Q: How can a small helical protein grip a surface of strands and loops where greasy side chains lie among hydroxyls and charges?

A: It must cover the nonpolar patches while finding partners for any polar groups it takes away from water. Our target is bacteriophage lambda head decoration protein D, from Methylobacterium, and the binder has 84 residues. Structures and binding effects here are computed rather than measured, reflecting how a prediction model judges the interface.

Q: Take these starting sequences.

Target: MGIPRSDEFTSNPYDYRWGSDNSVETRTVTLAAGQVLKKGSVLGRIDATGEYVLCAKTKADASAVNDGSQRARLVLASSVDTTGGSKKGVTYTKGTFPKTWVSVGTGHTLLTVEEDLRDLGIYLSEVAIPAVG

Binder: QEVLVSKNAVLSVKRKVYEKIKNSGGSHREKPLIILDTALDPPGDVPKEKFLEKIEDVIDLFAANGYKEYAYYAYRILEKLKNQ

Structure prediction before any mutation:
């Protein structure tokens, strides 16, 4: 016989996240200086430094980004401001995320990053994954 | 216009979660501590809404890594803060 308010936590308002089969993985990375990045930013890696930036296809002068960071790799899990210098940021390396949550840099669209992200196990959904509460 | 949360109040919440992680023991403590330190790193006083969003991000990150006990503990703190 179980107690009616048992320890199984089936009524936890965050059960969607905690008991979900949404297979997410996280990683802490170094974010390059000079950025204001919001939660859900798609990130690419500058191959030469290993630092991450907003994933953009073109620079401000419309020339192509070709330092490696044009390739979508990660989704930022919480906002970070690096205008004062490089900082660590927590990212999702796998999972399913709402399209309305995600943002990309210049020259990219959700469509242009979606295939690369899917190949890494990051999926973009039309349906929001609600946070309880 | 905005309700601000002092840096000291943010650090107080951070310490509560830190102590929960430290008191749990085991070898998995390093990753949740890094998550906590990275996500809750205020430069100074912050708007309450932004602070609550950061706590939600921590809850999500703990849950994503299977740290259910820490996620639930942070959720209880979040709910108390929403009622202030």

With this binder as the current lead, what do Y75F and K82G in helix 4 do?

A: They are expected to reduce affinity. Binder Y75 rests against target P13 and Y14, while K82 has no lasting contact. The mutant cannot be placed reliably, and either the missing hydroxyl or glycine's tendency to loosen helices could be responsible.

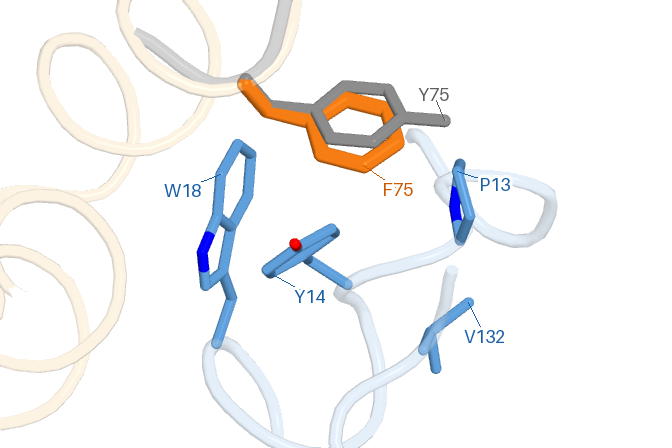
Y75F overlaid on the earlier pose near target P13 and Y14, with the old side chain gray, the new one orange and target residues blue. Dashes in these pictures mark polar contacts in a single prediction; the text counts only contacts that most of the models share.

Q: What about K54L in helix 3?

A: It is expected to hurt. The lysine hydrogen-bonds to target S78 and S79, which leucine's side chain cannot do. The binding mode becomes uncertain, perhaps because nothing replaces those bonds.

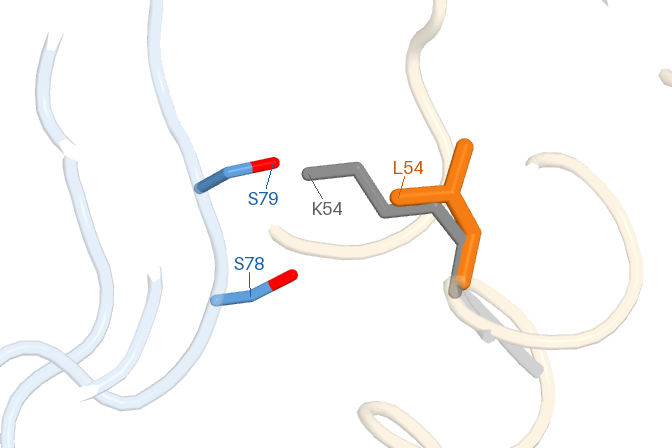
K54L overlaid on the earlier pose, beside target S78 and S79.

Q: And Y75R?

A: Predicted affinity is about unchanged. The binder adopts a different pose, with arginine grazing target I129 instead of covering P13 and Y14. These contacts don't explain the tie, and the starting design stays.

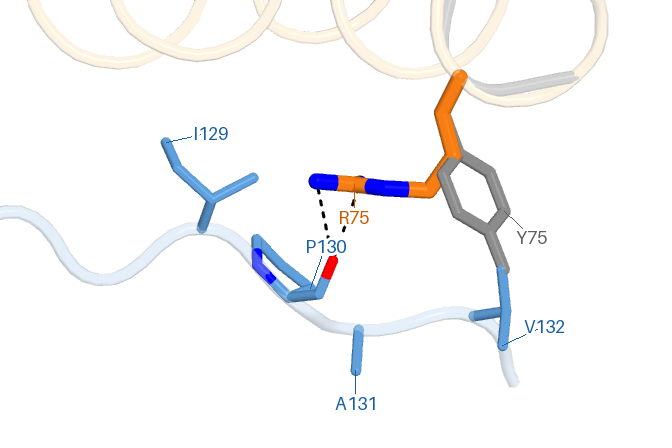
Y75R with the old binder overlaid on the new pose, near target I129 and P130.

Q: How do T38L in helix 2 and E56D in helix 3 fare?

A: The pair is expected to hurt badly. Binder T38 lies against target K88, G89 and V90, and E56 just brushes target Y14. No dependable pose emerges. Leucine may be too large for that strand surface, though the shorter acid could contribute.

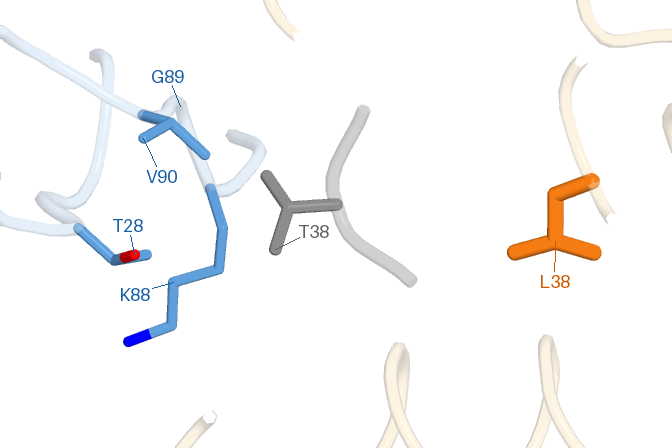
T38L overlaid on the earlier pose, by target K88, G89 and V90.

Q: Suppose L61F in helix 3 comes with A71Y in helix 4?

A: That is expected to reduce affinity sharply. Binder L61 nestles among target T26, A77, V90 and Y92, whereas A71 makes no consistent contact. Either new ring might cause crowding, but the mutant's placement is too uncertain to tell.

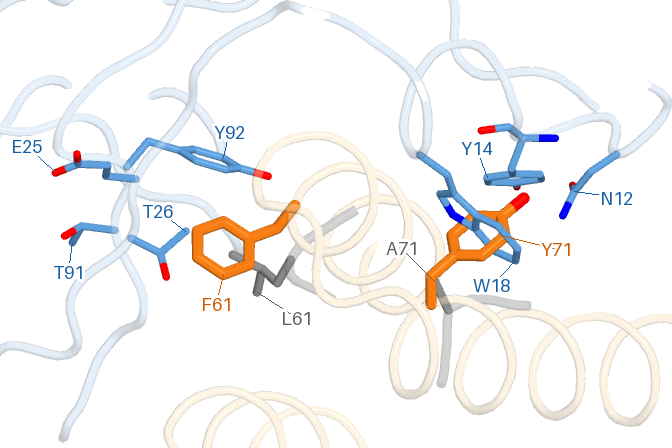
L61F and A71Y overlaid on the earlier pose, near target Y14, T26 and Y92.

Q: What of I34V, N65Y and Y75L, one each in helices 2, 3 and 4?

A: Together they are expected to hurt severely. They alter the packing against target T28, the hydrogen bond to target T26 and the cover over target P13 and Y14. With no trustworthy pose, none can be singled out.

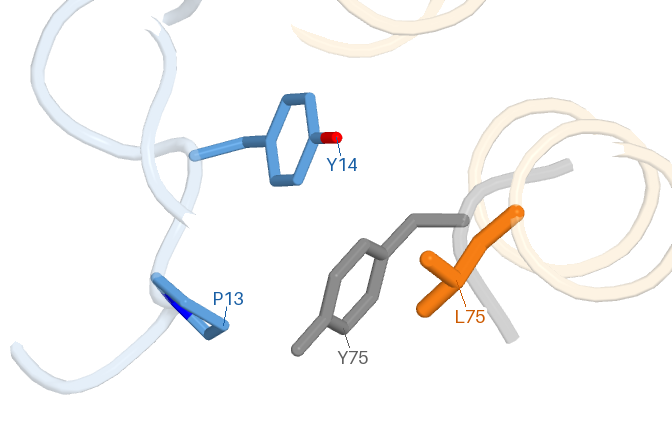
Y75L overlaid on the earlier pose, beside target P13 and Y14.

Q: And I34E with L61I?

A: This mutant is expected to enhance affinity greatly, and becomes the current lead. Binder E34 still lies against target T28, and I61 keeps target A77 and V90 while releasing T26 and Y92. The pose shifts: binder E56 and D60 now pack against target Y14, and E56 hydrogen-bonds to it. Isoleucine's different branching may allow this seating, or glutamate may suit the polar threonine better; their shares are unknown.

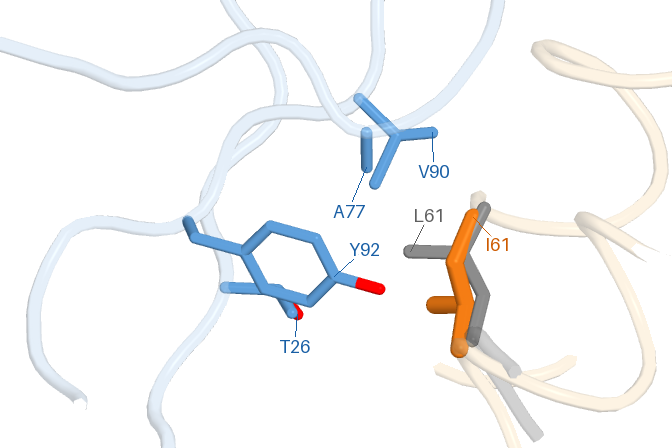
L61I among target T26, A77, V90 and Y92.

Q: What follows from D60E in helix 3 and Y72S in helix 4?

A: Little change in affinity is expected, so neither is kept. Like aspartate, glutamate forms salt bridges with target R17 and K39 and touches Y14. Serine gives up the tyrosine's hydrogen bond to the target F9 backbone and most of its packing, suggesting those contacts are dispensable here.

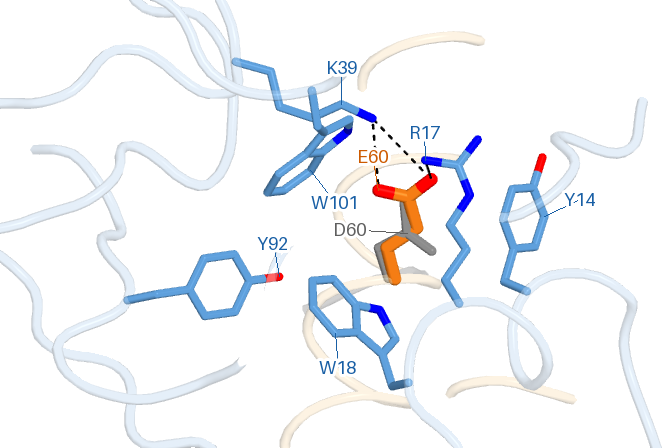
D60E near target Y14, R17 and K39.

Q: How about A64R in helix 3 and K68N in helix 4?

A: They are expected to hurt considerably. Binder A64 fits against target W18 and V24, while K68 only skims target D15. The mutant has no convincing placement; a long, charged arginine plausibly suits that nonpolar spot poorly.

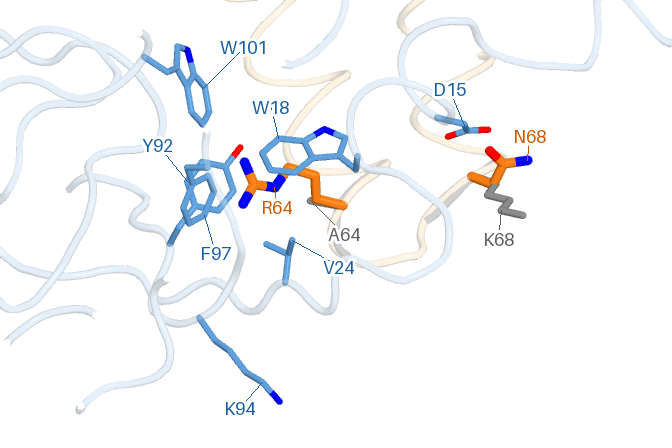
A64R and K68N overlaid on the earlier pose, near target D15, W18 and V24.

Q: And A64I with Y75M?

A: These are expected to reduce affinity substantially. Isoleucine keeps target V24 but trades W18 for Y92, and methionine retains only N12 of the tyrosine's target partners N12, P13 and Y14. The pose moves, and binder E56 loses target Y14. Added bulk at 64 or the missing ring could be unseating the binder.

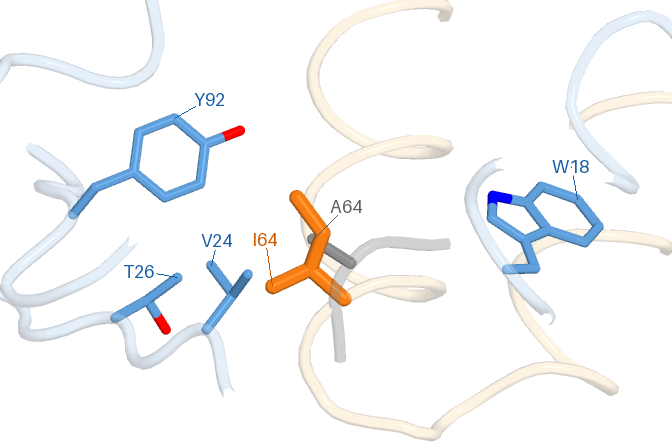
A64I among target W18, V24 and Y92.

Q: What about V5I in a loop, A9T in helix 1 and T38F?

A: The trio is expected to hurt greatly. Of these binder positions, only T38 steadily meets the target, at K88, G89 and V90. The pose becomes unreliable, again hinting at limited room there, although the other mutations could disturb the fold.

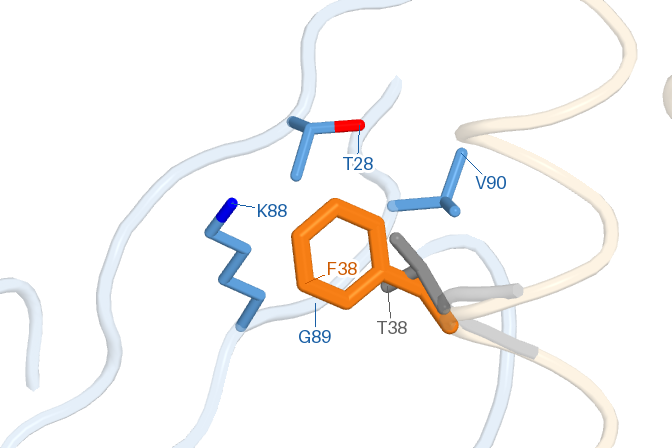
T38F overlaid on the earlier pose, by target K88, G89 and V90.

Q: Does R76K in helix 4 matter?

A: It is expected to be roughly neutral and is not adopted. Both side chains are positive, and neither holds a contact with the target.

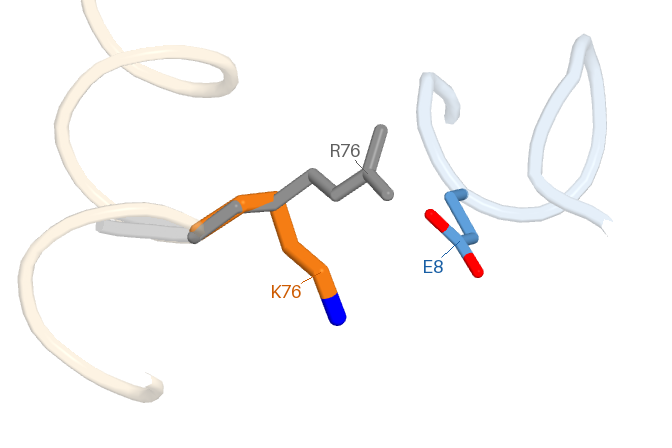
R76K near target E8.

Q: How does the combination of I59T in helix 3, K68N and Y72H do?

A: It is expected to reduce affinity markedly. Threonine loses the isoleucine's contact with target Y14, asparagine leaves target D15, and histidine merely grazes target P13 in place of F9, T10 and S11. In the shifted pose, binder E56 and D60 also stop packing on target Y14. Uncovering that ring is a likely cost, though no single mutation can be blamed.

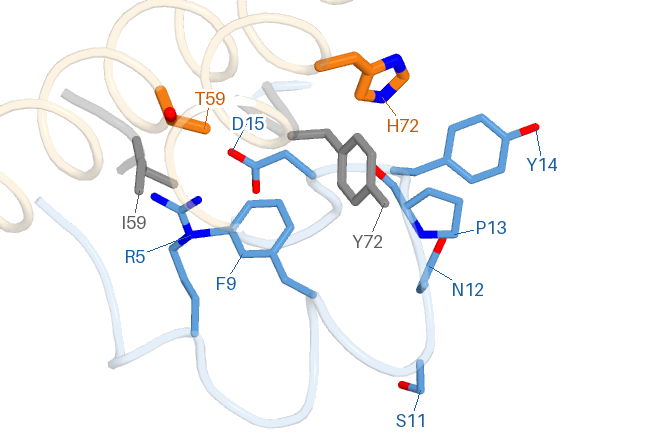
Y72H and I59T near target F9, P13 and Y14.

Q: And N65L alone?

A: It is expected to help, and this mutant becomes the current lead. Asparagine's hydrogen bond to target T26 gives way to leucine packing against V24 and T26. Binder K31 gains a hydrogen bond to T26 and binder I35 reaches target V90, although binder D60 loses its salt bridge to target K39. Leucine probably covers the methyl groups of valine and threonine while lysine satisfies the hydroxyl.

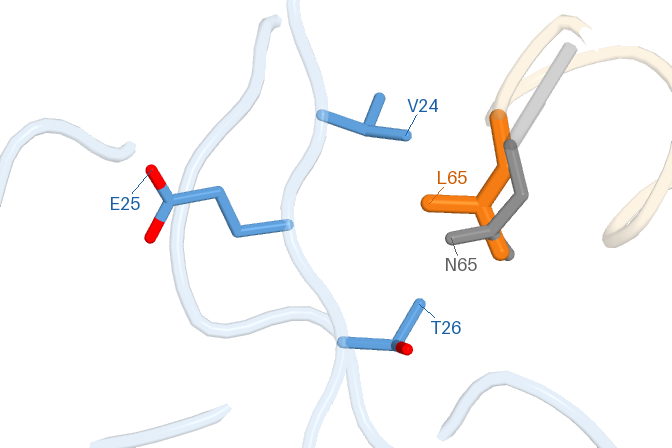
N65L beside target V24 and T26.

Q: What happens with D41Y in a loop, A64I and Y75L?

A: They are expected to hurt heavily. Y41 loses the aspartate's faint touch on target K87, I64 again swaps target W18 for Y92, and L75 only brushes target N12 and Y14, where tyrosine packed. Binder D60 also loses target W18. As before, enlarging 64 and removing the ring at 75 come together, so either could be the cause.

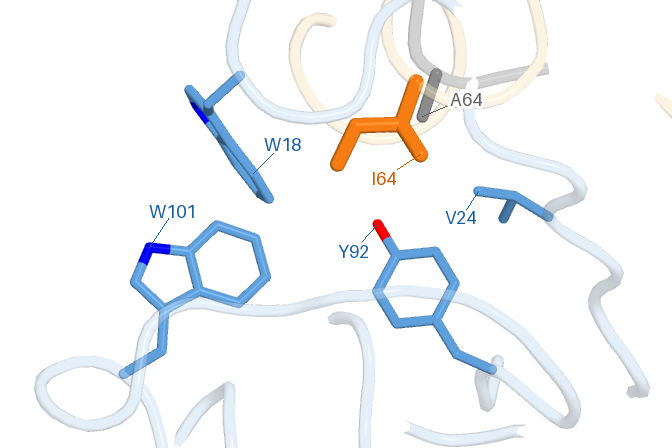
A64I near target W18, V24 and Y92.

Q: And the charge reversal E69K in helix 4?

A: Affinity is expected to stay about level, so the current lead stands. Neither side chain engages the target. Binder D60 regains target K39 and loses packing on W18, and binder Y72 picks up target F9, with no evident net effect.

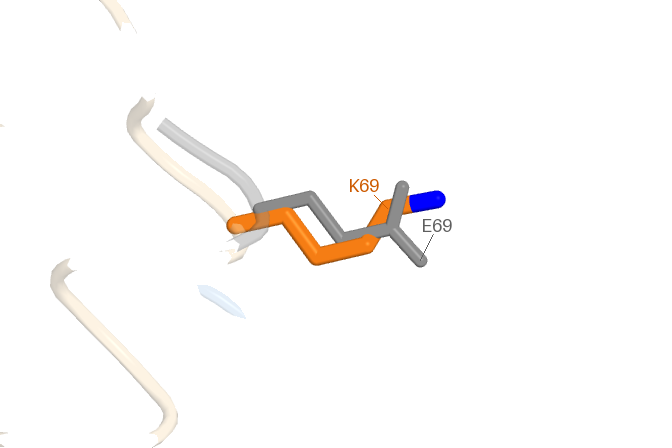
E69K, with no target residue close enough to draw.

Q: What do K54M, D60M and Y72S do together?

A: They are expected to enhance affinity, and all are kept. M54 gives up the hydrogen bonds to target S78 and S79, and S72 only skims target S11 and N12, where tyrosine packed on N12. M60 leaves target R17 and W18, losing a salt bridge, and lies against Y14, K39 and W101. Binder E53 now pairs with target K39 and hydrogen-bonds to S79, perhaps supplying the compensation that K54L lacked. Flexible methionine plausibly suits the two rings and lysine's hydrocarbon stem, but its contribution is not isolated.

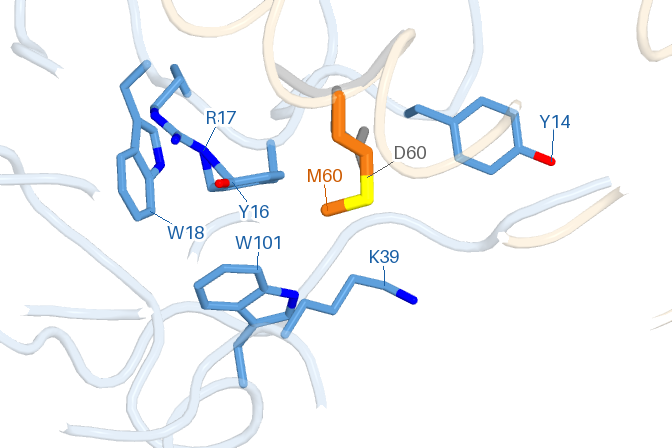
D60M among target Y14, K39 and W101.

Q: Which design comes out best overall?

A: That last mutant, carrying I34E, K54M, D60M, L61I, N65L and Y72S. Its interface is modelled with confidence, and it is predicted to bind far better than the start.

Final binder: QEVLVSKNAVLSVKRKVYEKIKNSGGSHREKPLEILDTALDPPGDVPKEKFLEMIEDVIMIFAALGYKEYASYAYRILEKLKNQ

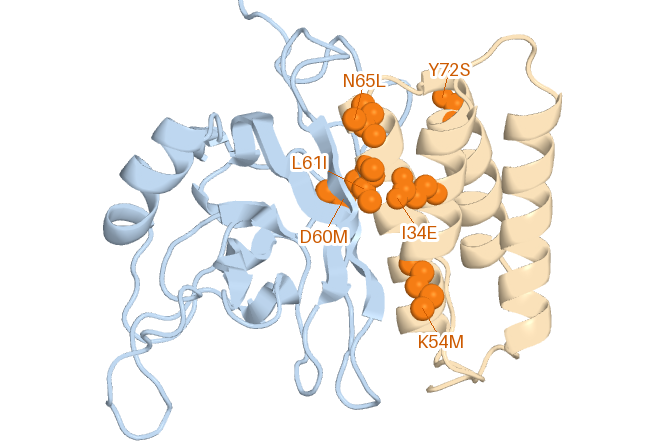
The final complex, with the target pale blue, the binder pale orange and side chains that differ from the start as orange spheres.

Q: So what does this target want from a binder?

A: The predictions favor a nonpolar face on helix 3: methionine at binder position 60 against target Y14 and W101, isoleucine at 61 against A77 and V90, alanine at 64 against V24 and Y92, and leucine at 65 against V24 and T26. Binder E56, I59 and Y75 surround target Y14, while binder I35 and the compact T38 cover target V90. Polar partners complete the site: binder K31 and E34 hydrogen-bond to target T26 and T28, and binder E53 and D57 pair with target K39 and bond to S79.

The predictions discourage bulk at binder 38 and 64, an aromatic ring at 61, and losing cover over target Y14, though all of these come from combined mutations. They also caution against removing the hydrogen bonds to target S78 and S79 unless another polar group steps in.